Biochemist: What is the target, and where does the binder sit?

Structural biologist: It is an Actinomycetes protein containing a His/Gly/Thr/Pro-type tRNA ligase C-terminal domain. A nanobody is modelled against a largely helical patch, where alanines lie among charged and polar residues. Structures and binding outcomes alike are predictions, with no experiment behind them.

Biochemist: The target sequence is: MWPLSVAPFHVAVVPAQTTDDVTAAAEDVYANLAAAGVEVVIDDRAERAGVKFRDVELTGIPYRVTIGRRALAEGMAEVTARATGETEKVPLDAVVAHVRSLVNA

The starting nanobody is: EVKLVESGGGLVQPGGSLRLSCAASGSISSFRITGWYRQTPGKQRDLVADILRSGKTFYGDSVKGRFTISRDNTKNTVYLQMNSLKPEDTAVYYCYGFIKGSGLYWGQGTQVTVSS

Co-folded model of the target and the binder:
Amino acid sequence: MWPLSVAPFHVAVVPAQTTDDVTAAAEDVYANLAAAGVEVVIDDRAERAGVKFRDVELTGIPYRVTIGRRALAEGMAEVTARATGETEKVPLDAVVAHVRSLVNA
Amino acid sequence: EVKLVESGGGLVQPGGSLRLSCAASGSISSFRITGWYRQTPGKQRDLVADILRSGKTFYGDSVKGRFTISRDNTKNTVYLQMNSLKPEDTAVYYCYGFIKGSGLYWGQGTQVTVSS
């Protein structure tokens, strides 16, 4: 279970698979978000994606960035807003700008 | 078709000031966020500062208190006022902007060199 209320996180990065391409892309997105001043956590557990998604929702983190094999093959990531349940596919190179526009609104 | 053009870079002595400008070819209010990254030799681009459509700003730790970002919607221009410049501020400065649904836009960059 994720630590509750140790510090508020705005974004969780979730690799949907444990393959090297997905984990490397997720770590890169996490590092770039952190360097851009985003309160971000990564769920890199060897767990099923659905378990990670549910755990992120239970923690109350407002945004999830999912790195999945299919979207990654298109150069894309998925950004999901907890409040609305809406998911947007965004290019990997635009994830930081997109997330920053959401969390700093 | 949106284009960002930087200006104002140059050579300056330590402790000096420069003002960078980033002019947008369309309405700057179309960007949800606009700002500046910089790239030093051998490093990845670092976020320097940005400003949301709402006017809310962010500054990287290394420039906070020395740099000020601002926007003039009537001139479709974002400014970066850089004061108390240090040699470590030497970099190529890139204007950037994000339009939801359209993507990320970059300028071509302007060189800032802080050296005695």

What holds them together?

Structural biologist: Numbering each chain sequentially, binder Asp50 and Lys100 form salt bridges with target Arg100 and Glu88, respectively. Binder Phe58, Phe98 and Leu104 lie against target alanines. Each variant is compared with the parent, the best design so far.

Biochemist: What do p.Ile33Leu and p.Phe58Gly do together?

Structural biologist: They are predicted to diminish binding. In the parent, CDR1 Ile33 touches target Arg100 and Ser101, while CDR2 Phe58 covers target Ala36, Gly37 and Arg100. The variant has no reliable placement. Losing the ring could be costly, but the two effects cannot be separated.

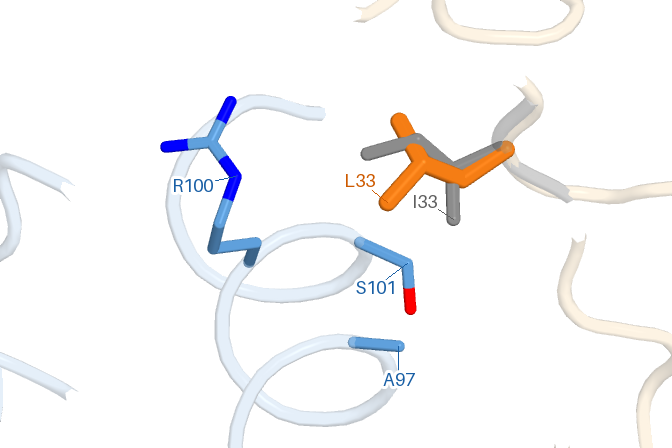
The p.Ile33Leu mutation overlaid on the parent's pose near target Ala97, Arg100 and Ser101, with the old side chain gray, the new one orange and target residues blue. Throughout, dashed lines are the polar contacts of just the one model drawn; a bond that most other predictions lack is treated as absent in the text.

Biochemist: And p.Phe98Tyr, in CDR3?

Structural biologist: This is predicted to boost binding. The ring still rests on target Ala94, Ala97 and His98, and tyrosine adds a hydrogen bond to that histidine, plausibly explaining the gain. This becomes the parent.

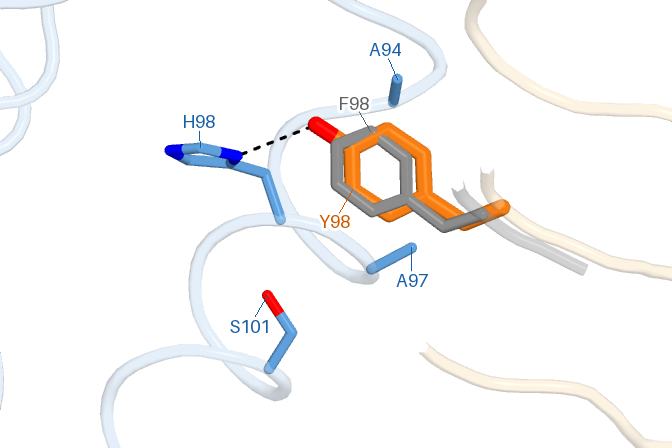
The p.Phe98Tyr mutation beside target Ala94, Ala97 and His98.

Biochemist: What about p.Ile33Val?

Structural biologist: Predicted binding is essentially unchanged. Ile33 only grazes target Ala97 and Arg100 in this parent. Valine settles against Ala97, and binder Leu52 gains contact with target Arg100. Isoleucine's extra carbon seems dispensable, but the parent stays.

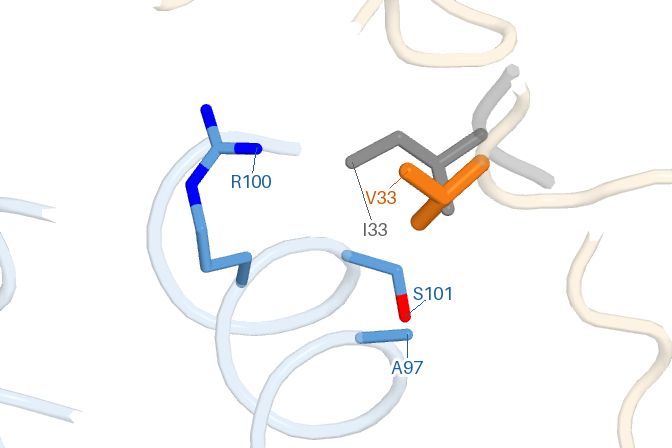
The p.Ile33Val mutation near target Ala97, Arg100 and Ser101.

Biochemist: How does p.Leu104Tyr fare in CDR3?

Structural biologist: It is predicted to diminish binding. Leucine lies against target Asp93 and Ala94, whereas tyrosine reaches Val90, Pro91, Ala94 and His98, and the nanobody shifts. New hydrogen bonds and a salt bridge appear, but binder Leu47, Leu52 and Tyr98 lose packing against target Ala36, Asn104 and Ala94, respectively. Those losses apparently outweigh the gains.

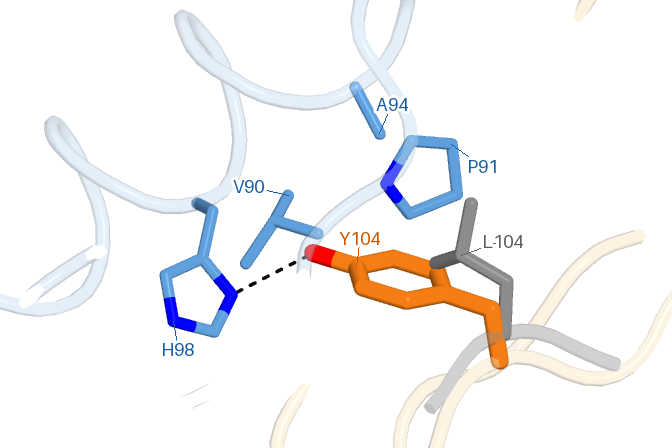
The p.Leu104Tyr mutation near target Val90, Pro91, Ala94 and His98, with the parent overlaid on the new pose.

Biochemist: What happens with p.Ile33Arg?

Structural biologist: Predicted binding is greatly diminished. Isoleucine's light contact with target Ala97 and Arg100 gives way to an uncertain complex. A long, positive side chain may crowd the helix and repel the target's arginine.

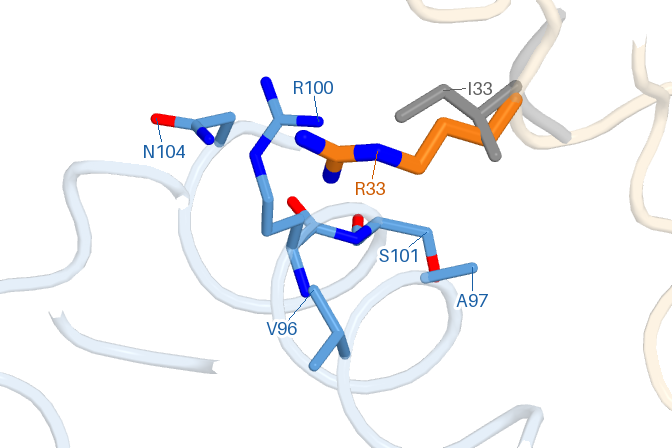
The p.Ile33Arg mutation overlaid on the parent's pose near target Ala97, Arg100 and Ser101.

Biochemist: And p.Asp50Glu with p.Tyr98Gln?

Structural biologist: The pair is predicted to diminish binding sharply, and no dependable pose emerges. Glutamate lengthens the CDR2 side chain that pairs with target Arg100, while glutamine removes the ring against target Ala94, Ala97 and His98. Either could be responsible.

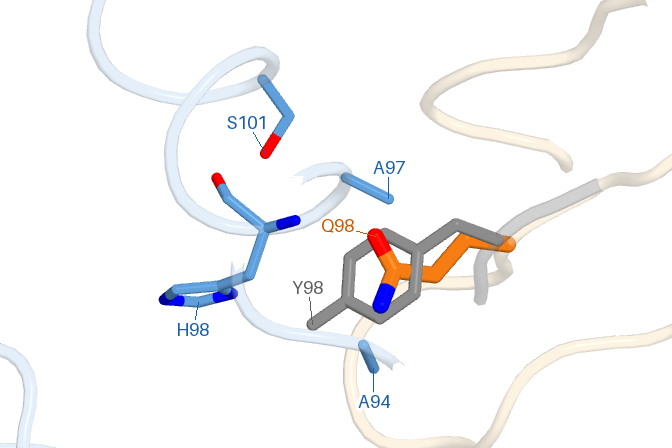
The p.Tyr98Gln mutation overlaid on the parent's pose near target Ala94, Ala97 and His98.

Biochemist: What about p.Arg32Lys with p.Lys100Arg?

Structural biologist: Together they are predicted to boost binding. In CDR1, lysine touches target Ser101 as arginine did. In CDR3, the new arginine keeps the salt bridge to target Glu88 and adds contact with target His98. Its flat guanidinium group may suit that ring, though neither mutation is isolated. Both carry forward.

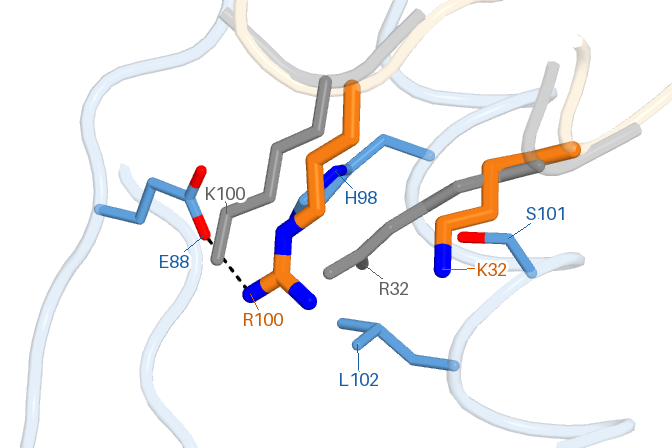
The p.Lys100Arg and p.Arg32Lys mutations near target Glu88, His98 and Ser101.

Biochemist: And p.Ile33Leu with p.Asp50Gln?

Structural biologist: These are predicted to diminish binding severely, leaving the nanobody's position unresolved. Ile33 makes only glancing contact, but Asp50 supplies the salt bridge to target Arg100, which neutral glutamine cannot form. Lost charge is a reasonable suspect, although leucine may contribute.

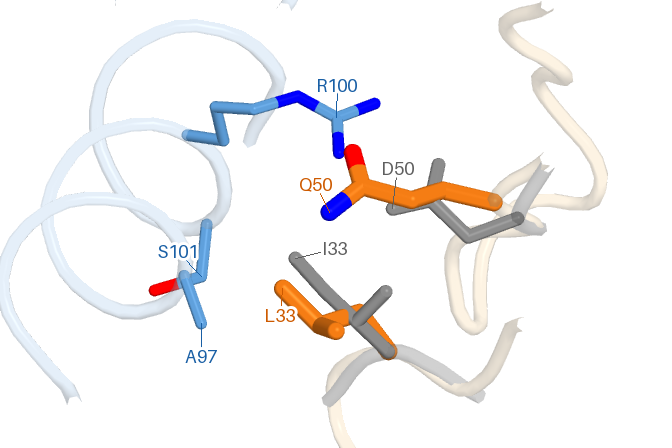
The p.Ile33Leu and p.Asp50Gln mutations overlaid on the parent's pose near target Ala97, Arg100 and Ser101.

Biochemist: What does p.Leu104Met do?

Structural biologist: Methionine is predicted to boost binding. Like leucine, it touches target Asp93 and Ala94, and binder Ile33 now packs against target Arg100. The contacts explain little, though a flexible, unbranched hydrophobic chain may fit this surface better. This is the new parent.

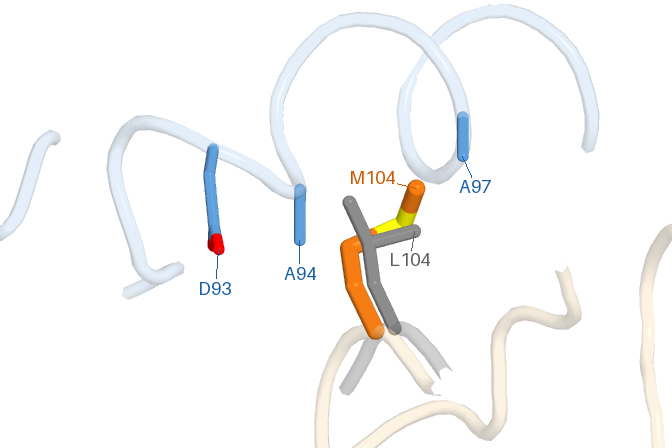
The p.Leu104Met mutation beside target Asp93, Ala94 and Ala97.

Biochemist: How about p.Tyr98Leu?

Structural biologist: It is predicted to diminish binding greatly, with no trustworthy pose. Leucine offers neither tyrosine's flat face against target Ala94, Ala97 and His98 nor its hydrogen bond. Hydrophobicity alone seems insufficient here.

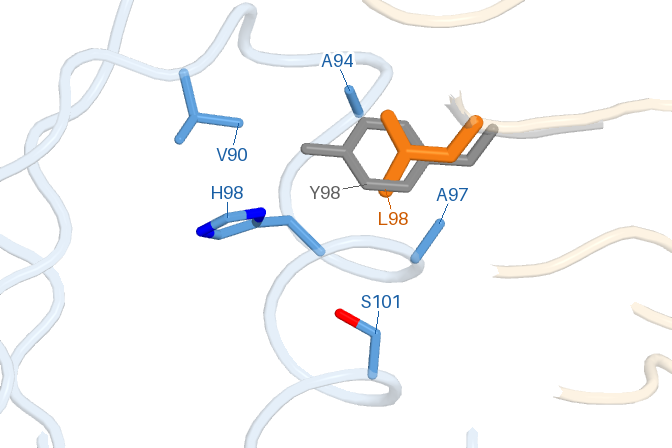
The p.Tyr98Leu mutation near target Ala94, Ala97 and His98.

Biochemist: And p.Ile33Ser?

Structural biologist: Predicted binding gets a boost. Isoleucine now leans on target Ala97 and Arg100, while serine merely brushes Ala97. Elsewhere, binder Asp50 gains packing against target Arg100, and binder Gln44 and Lys56 gain hydrogen bonds to target Asp28 and Asn104, respectively. A small side chain may let the surrounding interface settle. Serine carries forward.

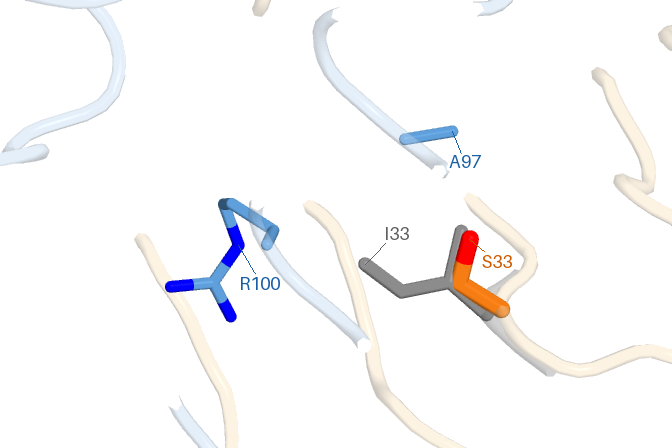
The p.Ile33Ser mutation near target Ala97 and Arg100.

Biochemist: What does p.Tyr98Gln do alone?

Structural biologist: It is predicted to diminish binding substantially, and the complex becomes uncertain. Glutamine can form hydrogen bonds, but cannot reproduce tyrosine's broad contact with target Ala94, Ala97 and His98. Alongside the leucine result, this suggests the ring matters.

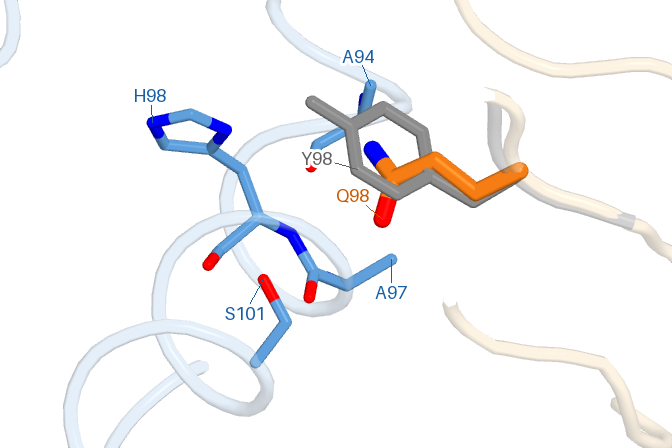
The p.Tyr98Gln mutation overlaid on the parent's pose beside target Ala94, Ala97 and His98.

Biochemist: What about p.Met104Asn?

Structural biologist: Predicted binding diminishes steeply. Methionine spans target Asp93, Ala94 and Ala97 in this parent, while the variant has no convincing placement. Short, polar asparagine is probably a poor partner for the alanine methyl groups.

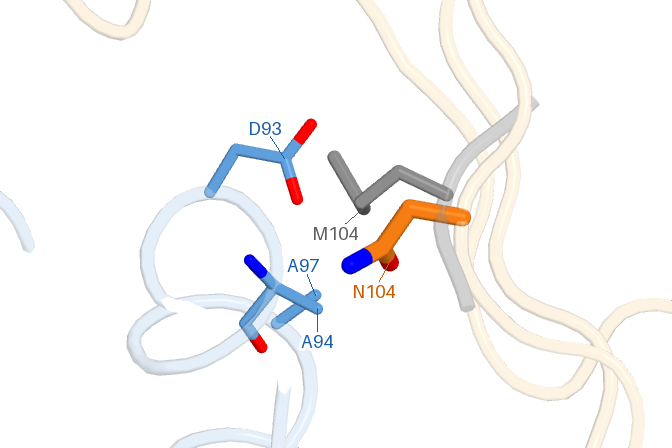
The p.Met104Asn mutation overlaid on the parent's pose near target Asp93, Ala94 and Ala97.

Biochemist: And p.Met104Lys?

Structural biologist: That too is predicted to diminish binding greatly, without a reliable pose. Lysine has methionine's reach and might pair with target Asp93, but burying a charge against the neighbouring alanines probably costs too much.

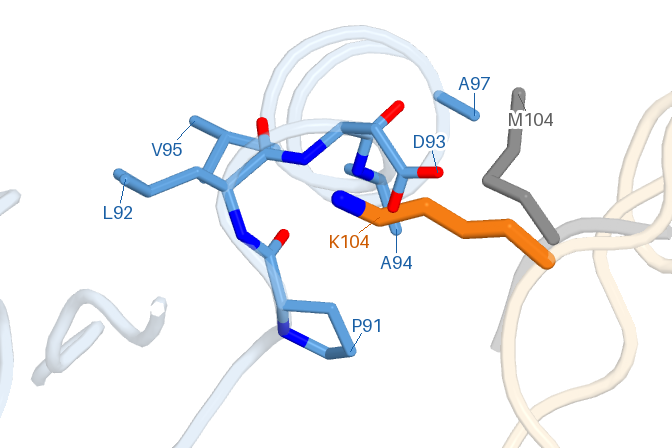
The p.Met104Lys mutation overlaid on the parent's pose near target Asp93, Ala94 and Ala97.

Biochemist: How does p.Leu52Phe fare in CDR2?

Structural biologist: It is predicted to diminish binding heavily. Phenylalanine keeps leucine's contacts with target Arg100 and Asn104 and adds Ser101. However, binder Asp50 and Phe58 lose packing against target Arg100, and framework Trp106 loses its hydrogen bond to target Asp93. The extra bulk may disturb the wider fit.

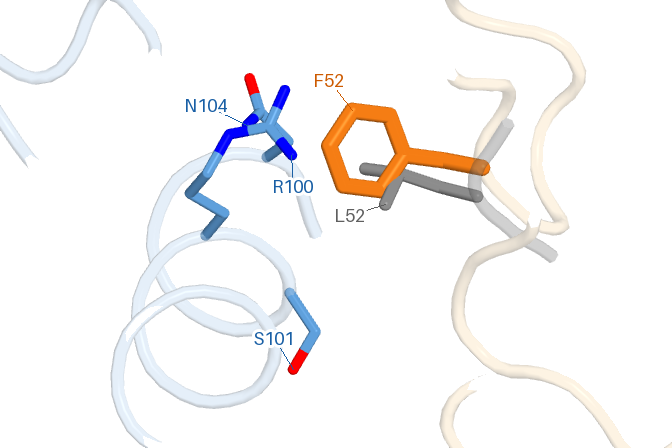
The p.Leu52Phe mutation beside target Arg100, Ser101 and Asn104.

Biochemist: And p.Ser33Ala with p.Phe58Leu?

Structural biologist: Binding is predicted to diminish greatly. Alanine still skims target Ala97, and leucine retains phenylalanine's contacts with target Ala36 and Arg100. Yet binder Asp50 loses packing against that arginine, and binder Trp106 loses its bond to target Asp93. The contacts do not reveal which mutation is responsible.

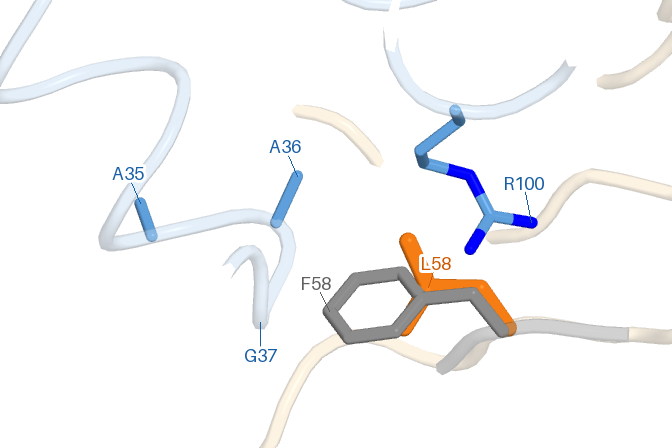
The p.Phe58Leu mutation near target Ala36, Gly37 and Arg100.

Biochemist: What about p.Tyr96Phe, in CDR3?

Structural biologist: It is predicted to diminish binding sharply, leaving no dependable pose. Tyr96 makes only faint contact with target Ala97, so the contacts do not explain why removing its hydroxyl matters so much.

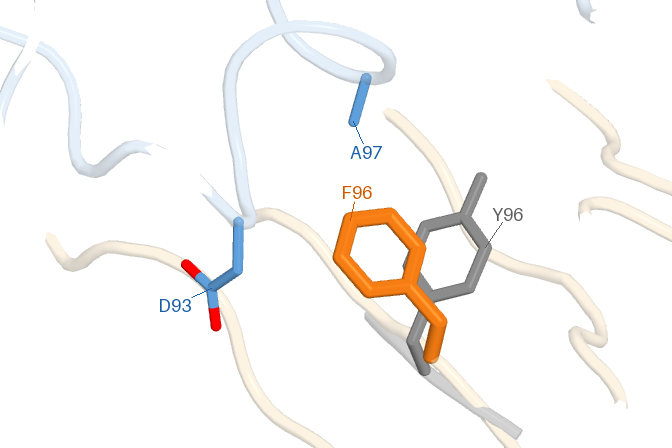
The p.Tyr96Phe mutation overlaid on the parent's pose near target Asp93 and Ala97.

Biochemist: Which design is best overall?

Structural biologist: The one carrying p.Arg32Lys, p.Ile33Ser, p.Phe98Tyr, p.Lys100Arg and p.Leu104Met. It is predicted to bind far better than the start, with a confidently modelled interface.

Its sequence is: EVKLVESGGGLVQPGGSLRLSCAASGSISSFKSTGWYRQTPGKQRDLVADILRSGKTFYGDSVKGRFTISRDNTKNTVYLQMNSLKPEDTAVYYCYGYIRGSGMYWGQGTQVTVSS

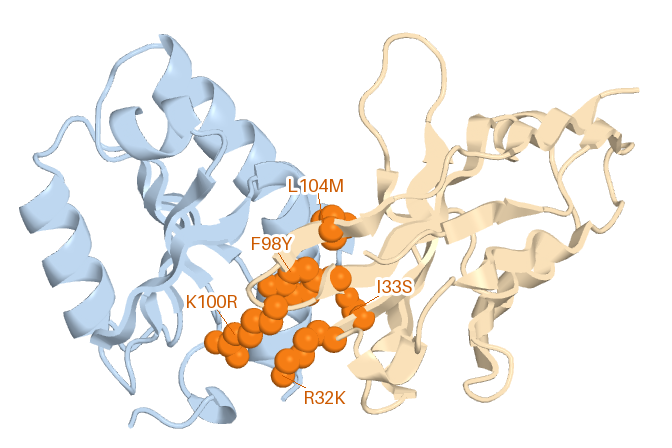
The final complex, with the target pale blue, the binder pale orange and side chains that differ from the start as orange spheres.

Biochemist: So what does this target want from a binder?

Structural biologist: The predictions favor tyrosine at binder position 98, packing on target Ala94 and Ala97 and hydrogen bonding to target His98, with a flexible, hydrophobic methionine at 104. Binder Asp50 pairs with target Arg100, which binder Leu52 and Phe58 also contact, while binder Arg100 pairs with target Glu88. Binder Gln44, Lys56 and Trp106 add hydrogen bonds, and binder Leu47 touches target Ala36.

On the binder, they also favor a small serine at 33 and keeping Tyr96. They disfavor arginine at 33, a larger ring at 52, losing the ring at 98, and asparagine, lysine or tyrosine at 104. Keeping Asp50 and Phe58 looks prudent, though both change only in paired mutations.